# Substitutions in a minibinder against a bacterial peroxiredoxin

The target is a bacterial thioredoxin-dependent peroxiredoxin.

Target sequence: MSSKPTVGQPAPEFSLHDANDRQVSLSALKGRPVILYFYPKDDTPGCTKEACSFRDFYGEIQNTGAEVYGASPDSPESHRAFAEKYNLNFPLLSDEDKSAAQDYGVWVERERNGKKSMGIARTTFAIDEKGAIAQVWENVSPDTHGAEIVDWLKSR

Starting binder: RYYTLREILYIMKIILFELEEDYEFLYYYRQERKERRKGRGRGAKGRELTEEEQRELREFERELQILMEMLYIFERILEELERRQ

The predicted pose of the binder on its target:
């Protein structure tokens, strides 16, 4: 398990498929700011609110020159259905083996009701044009996160 | 003591959040039990869920979706009431 990268460190590489089975890698995105957020599972209430918040603010995010990617352990087929259901306008990346979540330190141990399990910590990373971590948001509130990202991008 | 409608909505949102956390935990917990015995390396996928496990998770997910829809409707009604004063 990798520890979570901190501001100023190189963002871990990833190479993941989007909902249309196209490969997206961090190295191919250098030259533009990247917002990469990790969420536990498609089509749950919180994950849906978060995705819809990014959808609603996607145009503003793009106007800053940044791109948005969501990542979860769901398959490309699940992501395609999720995106179609809620009219999502940005790519969702399939981290089925949780390699990216591990490298970003968001595949973490959780405890509920006396039981322990691994899970995805809902976390958003801003990665600058050079591939370095510029900001990290932990314990994200799904309702307002898209606006929070726009505000940060405009003030950076 | 009487609660305002805004306070009730807030409480229901907290309940939805906690239930969603429970669902997400349970989903991975069931997959991980088999995975922990098989291996811990990079690239490992969770185990296949049994039919009963899948059924329970589908019902839990359905209940979460119903609650989410109820909260959406409740919030729209509250907004309309507030516009009318």
């Amino acid at each position: 398990m990798s520890s979570k990268p901190t501001v100023g460190q190189p963002a871990p590489e990833f190479s993941l498929h989007d909902a249309n089975d196209r490969q997206v890698s961090l190295s191919a995105l250098k030259g533009r700011p990247v917002i990469l957020y990790f969420y536990p599972k498609d089509d749950t209430p919180g994950c849906t609110k978060e995705a819809c918040s990014f959808r609603d603010f996607y145009g503003e995010i793009q106007n800053t020159g940044a791109e948005v990617y969501g990542a979860s352990p769901d398959s490309p087929e699940s992501h395609r259905a999720f995106a179609e259901k809620y009219n999502l306008n940005f790519p969702l990346l399939s981290d089925e083996d949780k390699s990216a979540a591990q490298d970003y330190g968001v595949w973490v141990e959780r405890e509920r009701n006396g039981k322990k399990s691994m899970g995805i910590a809902r976390t958003t990373f801003a990665i600058d044009e050079k591939g370095a971590i510029a900001q990290v948001w932990e314990n994200v509130s799904p309702d307002t996160h898209g606006a929070e990202i726009v505000d940060w991008l405009k003030s950076r | 003591r009487y609660y305002t409608l805004r306070e009730i909505l807030y409480i229901m949102k907290i309940i939805l959040f906690e239930l969603e956390e429970d669902y997400e935990f349970l989903y991975y917990y069931r997959q991980e039990r088999k995975e922990r015995r098989k291996g811990r390396g990079r690239g490992a996928k969770g185990r296949e869920l049994t039919e009963e496990e899948q059924r329970e998770l589908r019902e839990f997910e359905r209940e979460l979706q119903i609650l989410m829809e109820m909260l959406y409707i409740f919030e729209r009604i509250l907004e309309e009431l507030e516009r009318r004063q």

All structures and binding changes described here are computational predictions, unconfirmed by measurement.

## Design 1

The predicted binding call for Leu16→Val, Glu20→Pro and Glu21→Leu is a large loss. In the starting binder, Glu20 forms a salt bridge with target Arg122 and hydrogen-bonds to the target's Gly46 backbone, while binder Glu21 pairs with target Arg110. The variant cannot be placed reliably, plausibly because both charges are gone and proline disrupts the first helix. The starting binder remains the working design.

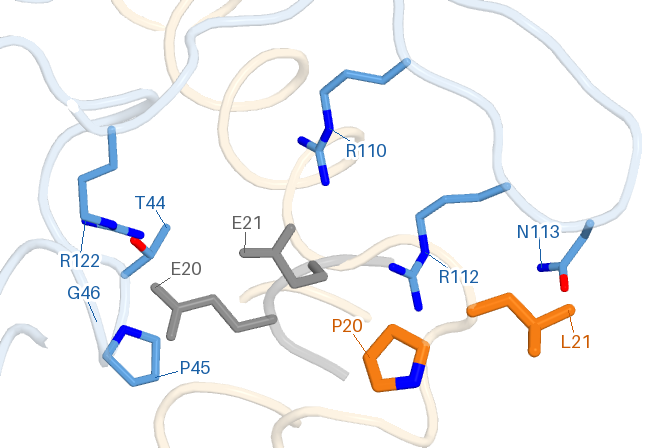
Glu20→Pro and Glu21→Leu laid onto the earlier pose, with old side chains gray, new ones orange and target residues, including Gly46, Arg110 and Arg122, blue. Only one of the repeated predictions is pictured each time, with dashes for its possible hydrogen bonds; a bond that most other predictions lack is treated as absent in the text.

## Design 2

Glu18→Ser and Gln65→Lys may leave the binder about as potent as the working design, by prediction. Serine gives up a salt bridge to target Arg112, which binder Glu21 takes over by leaving target Arg110. Lysine loses a hydrogen bond to the target's Asp43 backbone. Neither original contact seems essential, and neither substitution is kept.

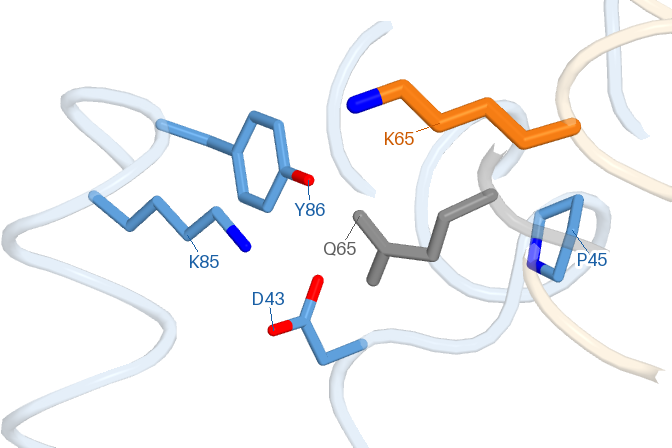
Gln65→Lys with target Asp43, Pro45, Lys85 and Tyr86.

## Design 3

The variant with Leu16→Ile, Tyr28→Gly and Glu61→Arg is expected to bind far worse, and is dropped. Binder Tyr28 normally rests against target Pro40, Pro73, Lys98 and Trp107. Glycine removes that ring and tends to loosen helices, which could explain why no dependable complex emerges, though the other substitutions may contribute.

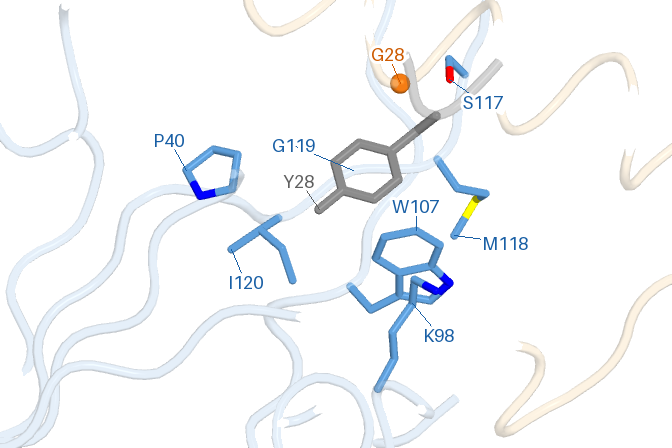
Tyr28→Gly with target residues including Pro40, Lys98 and Trp107.

## Design 4

What Tyr28→Phe, Arg42→Ala and Gln65→Ala do to computed binding is leave it about as is. Phenylalanine loses the hydrogen bond to the target's Pro40 backbone but still sits against target Pro40, Pro73 and Trp107, suggesting that the ring matters more than the hydroxyl. Binder Ala42, in the loop, only grazes target Gln102, and binder Ala65 makes no lasting contact. The working design stands.

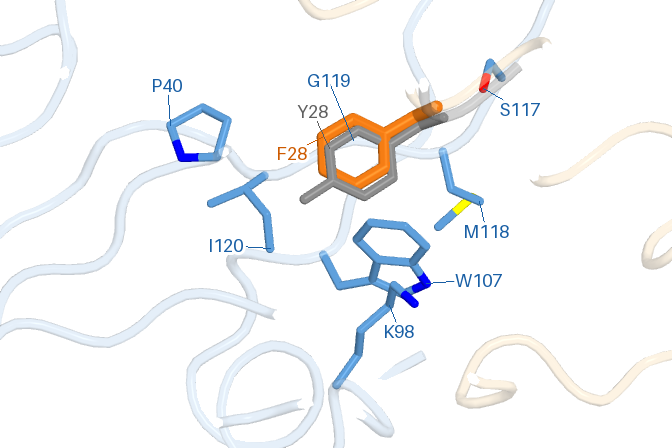
Tyr28→Phe with target residues including Pro40, Trp107, Gly119 and Ile120.

## Design 5

With Glu24→Gln in place, modelled binding is about the same as for the working design. The side chain stays against target Pro40 and trades a salt bridge with target Arg122 for a hydrogen bond to target Thr44. A negative charge therefore appears dispensable here. The substitution is not carried forward.

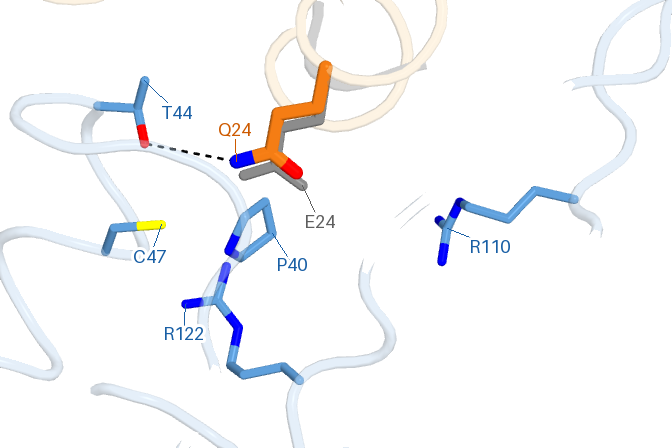
Glu24→Gln with target residues including Pro40, Thr44 and Arg122.

## Design 6

Predicted affinity following Lys45→His, Gln65→Asn and Met68→Leu turns out essentially unchanged. Binder loop position 45 swaps a salt bridge with target Glu96 for a hydrogen bond to target Glu109. The binder shifts, with its Asn65 and Leu68 lying against target Pro45 while its Leu64 lets go. These exchanges may offset one another, and none is kept.

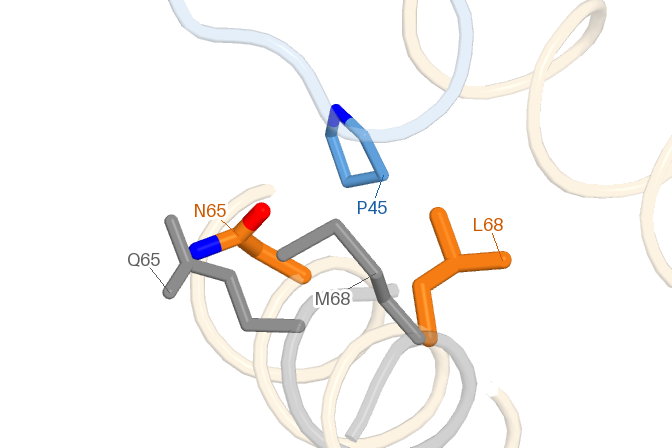
Gln65→Asn and Met68→Leu beside target Pro45, with the old binder laid onto the new pose.

## Design 7

The computed binding call for Leu64→Met is a gain. Both side chains reach from the second helix to target Pro45, but the longer, more flexible methionine may fit the ring better. Binder Glu20 and Glu24 also gain contacts with target Thr44. Binder Glu61 no longer sits near the like-charged target Asp43, although the same relief brings no net gain in designs 4 and 6. This becomes the working design.

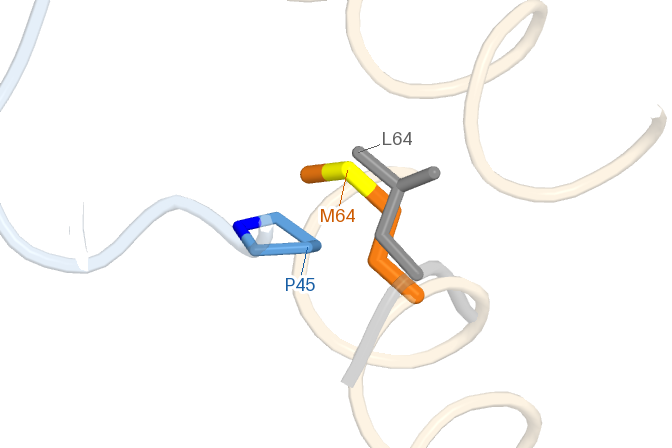
Leu64→Met beside target Pro45.

## Design 8

Glu21→Arg and Tyr27→Leu are predicted to render the binder far less potent than the working design. Arginine breaks the salt bridge to target Arg110 and brings positive charge close to target Arg112, whereas leucine keeps tyrosine's contact with target Lys41. The charge reversal is the likelier cause, though it is not tested alone. Both are discarded.

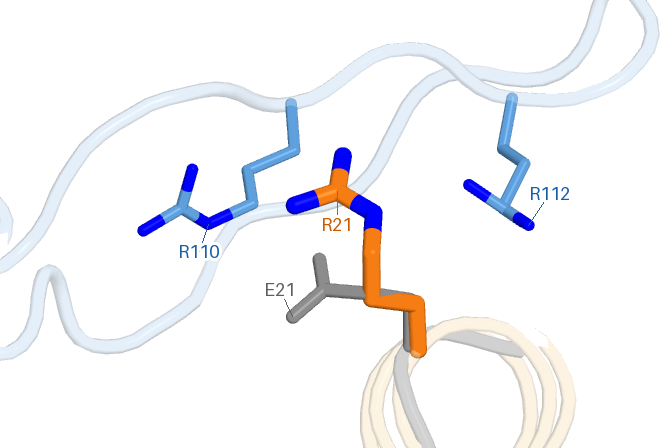
Glu21→Arg with target Arg110 and Arg112.

## Design 9

The variant with Glu20→Ala, Glu21→Asp and Gln31→Asn binds worse, according to the prediction. Alanine still touches target Pro45 but loses glutamate's polar bonds to target Thr44, Gly46 and Arg122. The shorter aspartate pairs with target Arg112 instead of Arg110, and asparagine loses a faint contact with target Lys98. The binder shifts, and new contacts from its Lys13 and Phe17 apparently fail to compensate. The working design is retained.

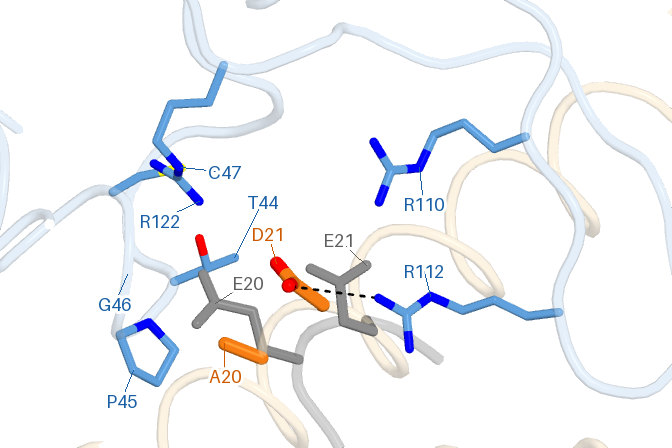
Glu20→Ala and Glu21→Asp with target residues including Thr44, Arg110, Arg112 and Arg122.

## Design 10

What Glu20→Gln, Glu21→His and Tyr23→Phe do to modelled binding is weaken it greatly. The salt bridges to target Arg122 and Arg110 vanish as the binder moves, and phenylalanine keeps contact with target Thr44 but not Lys41. Glutamine is close to glutamate in size, so the result hints that charge matters here, without isolating it. Nothing is carried forward.

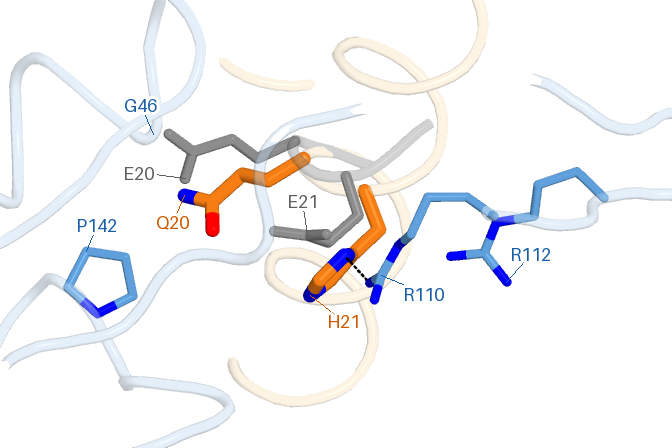
Glu20→Gln and Glu21→His with target Gly46, Arg110, Arg112 and Pro142, the old binder laid onto the new pose.

## Design 11

With Met64→Gln in place, predicted binding is weaker than for the working design. Glutamine does not hold on to target Pro45, and the binder repositions, its Leu16 leaving that proline and its Glu20 leaving target Thr44. A nonpolar side chain here seems to steady the neighbouring helix's contacts too. Methionine stays.

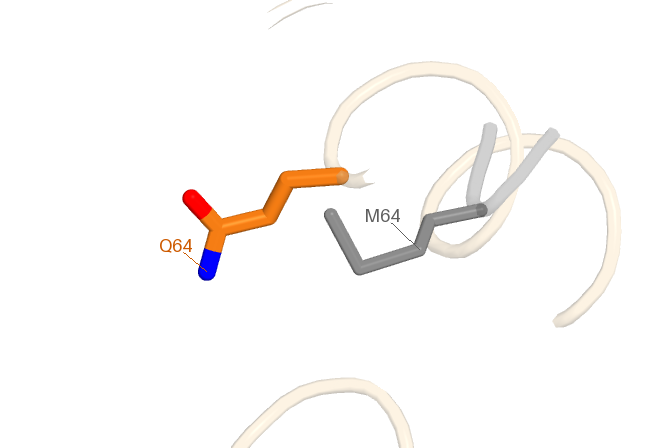
Met64→Gln, with the old binder laid onto the new pose and no target residue near enough to draw.

## Design 12

Computed affinity following Phe25→Asn turns out far lower. Binder Phe25 lies across the target strands carrying Arg110 to Arg112 and Lys115 to Ser117. Although these residues are polar, their backbones and side-chain carbons offer a broad surface that a small amide probably cannot cover. The variant has no trustworthy bound arrangement and is dropped.

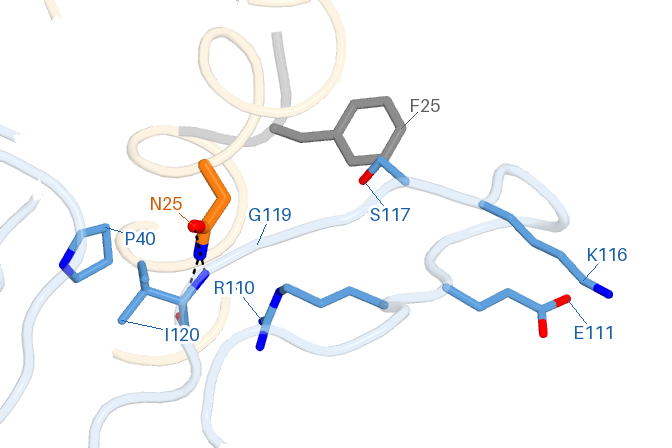
Phe25→Asn with target residues including Arg110, Glu111, Lys116 and Ser117.

## Design 13

The predicted binding call for Glu24→Leu, Tyr28→Phe and Met70→Glu is a gain. Leucine gives up a hydrogen bond to target Thr44 and nestles against target Pro40 and Lys41. Phenylalanine replaces a hydrogen bond to target Pro40 with nonpolar contact, while binder position 70 stays out of the interface. More hydrophobic cover for that proline is a plausible reason, but no single substitution can be credited. All three enter the working design.

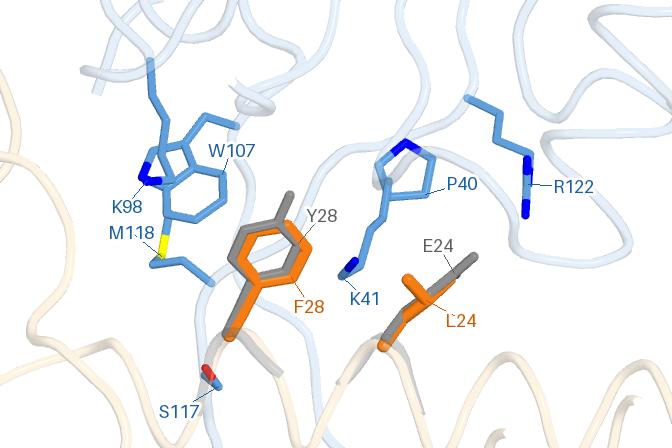
Tyr28→Phe and Glu24→Leu with target residues including Pro40, Lys41 and Trp107.

## Design 14

Lys45→Ala and Leu67→Gly are expected to make the binder more potent than the working design. Alanine removes the loop's salt bridge to target Glu96, and binder position 67 has no stable contact before or after, so local contacts do not explain the gain. Elsewhere, binder Lys13 pairs with target Asp143 and binder Phe17 meets target Pro45 and Lys49, while binder Leu24 and Arg42 release target Lys41 and Asp103, respectively. Both substitutions are kept.

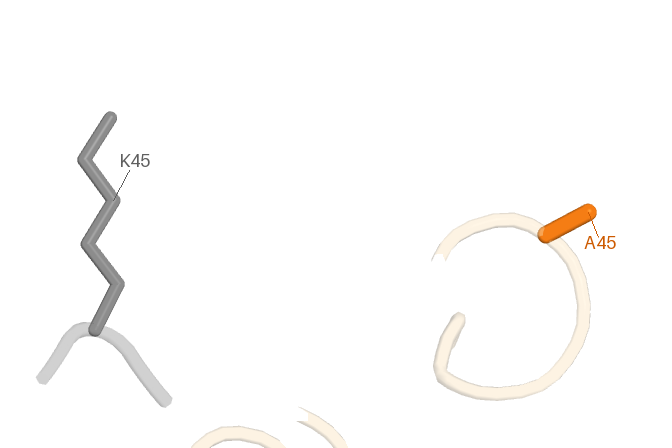
Lys45→Ala, with the old binder laid onto the new pose and no target residue near enough to draw.

## Design 15

The variant with Glu20→Phe and Glu35→Asp is predicted to bind far worse. Binder Glu20 hydrogen-bonds to target Thr44 and the backbone of target Gly46 and Cys47, and pairs with target Arg122. A bulky, uncharged ring can do none of this, and no convincing complex is found. Binder Glu35 only brushes target Lys98, so its replacement probably matters less. Neither is kept.

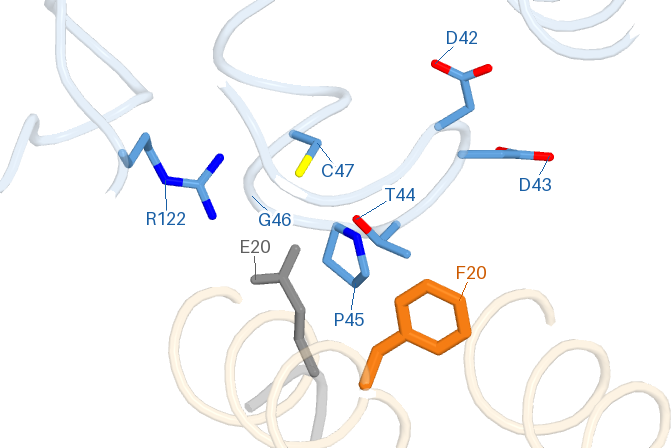
Glu20→Phe laid onto the earlier pose, with target residues including Thr44, Gly46, Cys47 and Arg122.

## Final design

Design 14 is the best overall, with far better predicted binding than the start. It carries Glu24→Leu, Tyr28→Phe, Lys45→Ala, Leu64→Met, Leu67→Gly and Met70→Glu.

Final sequence: RYYTLREILYIMKIILFELEEDYLFLYFYRQERKERRKGRGRGAAGRELTEEEQRELREFEREMQIGMEELYIFERILEELERRQ

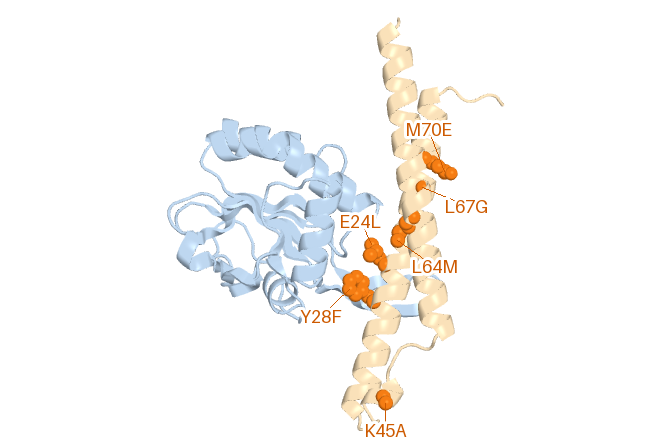
The final complex, with the target pale blue, the binder pale orange and side chains that differ from the start as orange spheres.

## What this target wants

The predictions favor a first helix that combines acids with hydrophobic side chains. Binder Glu20 engages target Arg122 and the Thr44 to Cys47 stretch, and binder Glu21 pairs with target Arg110. Binder Phe25 covers the target strands, while an aromatic ring at binder position 28, alongside Leu24, covers target Pro40. On the second helix, they favor methionine at position 64 against target Pro45, over leucine or glutamine.

The predictions disfavor losing the rings at binder positions 25 or 28 and replacing the glutamates at 20 or 21, although of these only position 25 is tested alone. The original polar contacts at binder positions 18, 24, 45 and 65 appear expendable.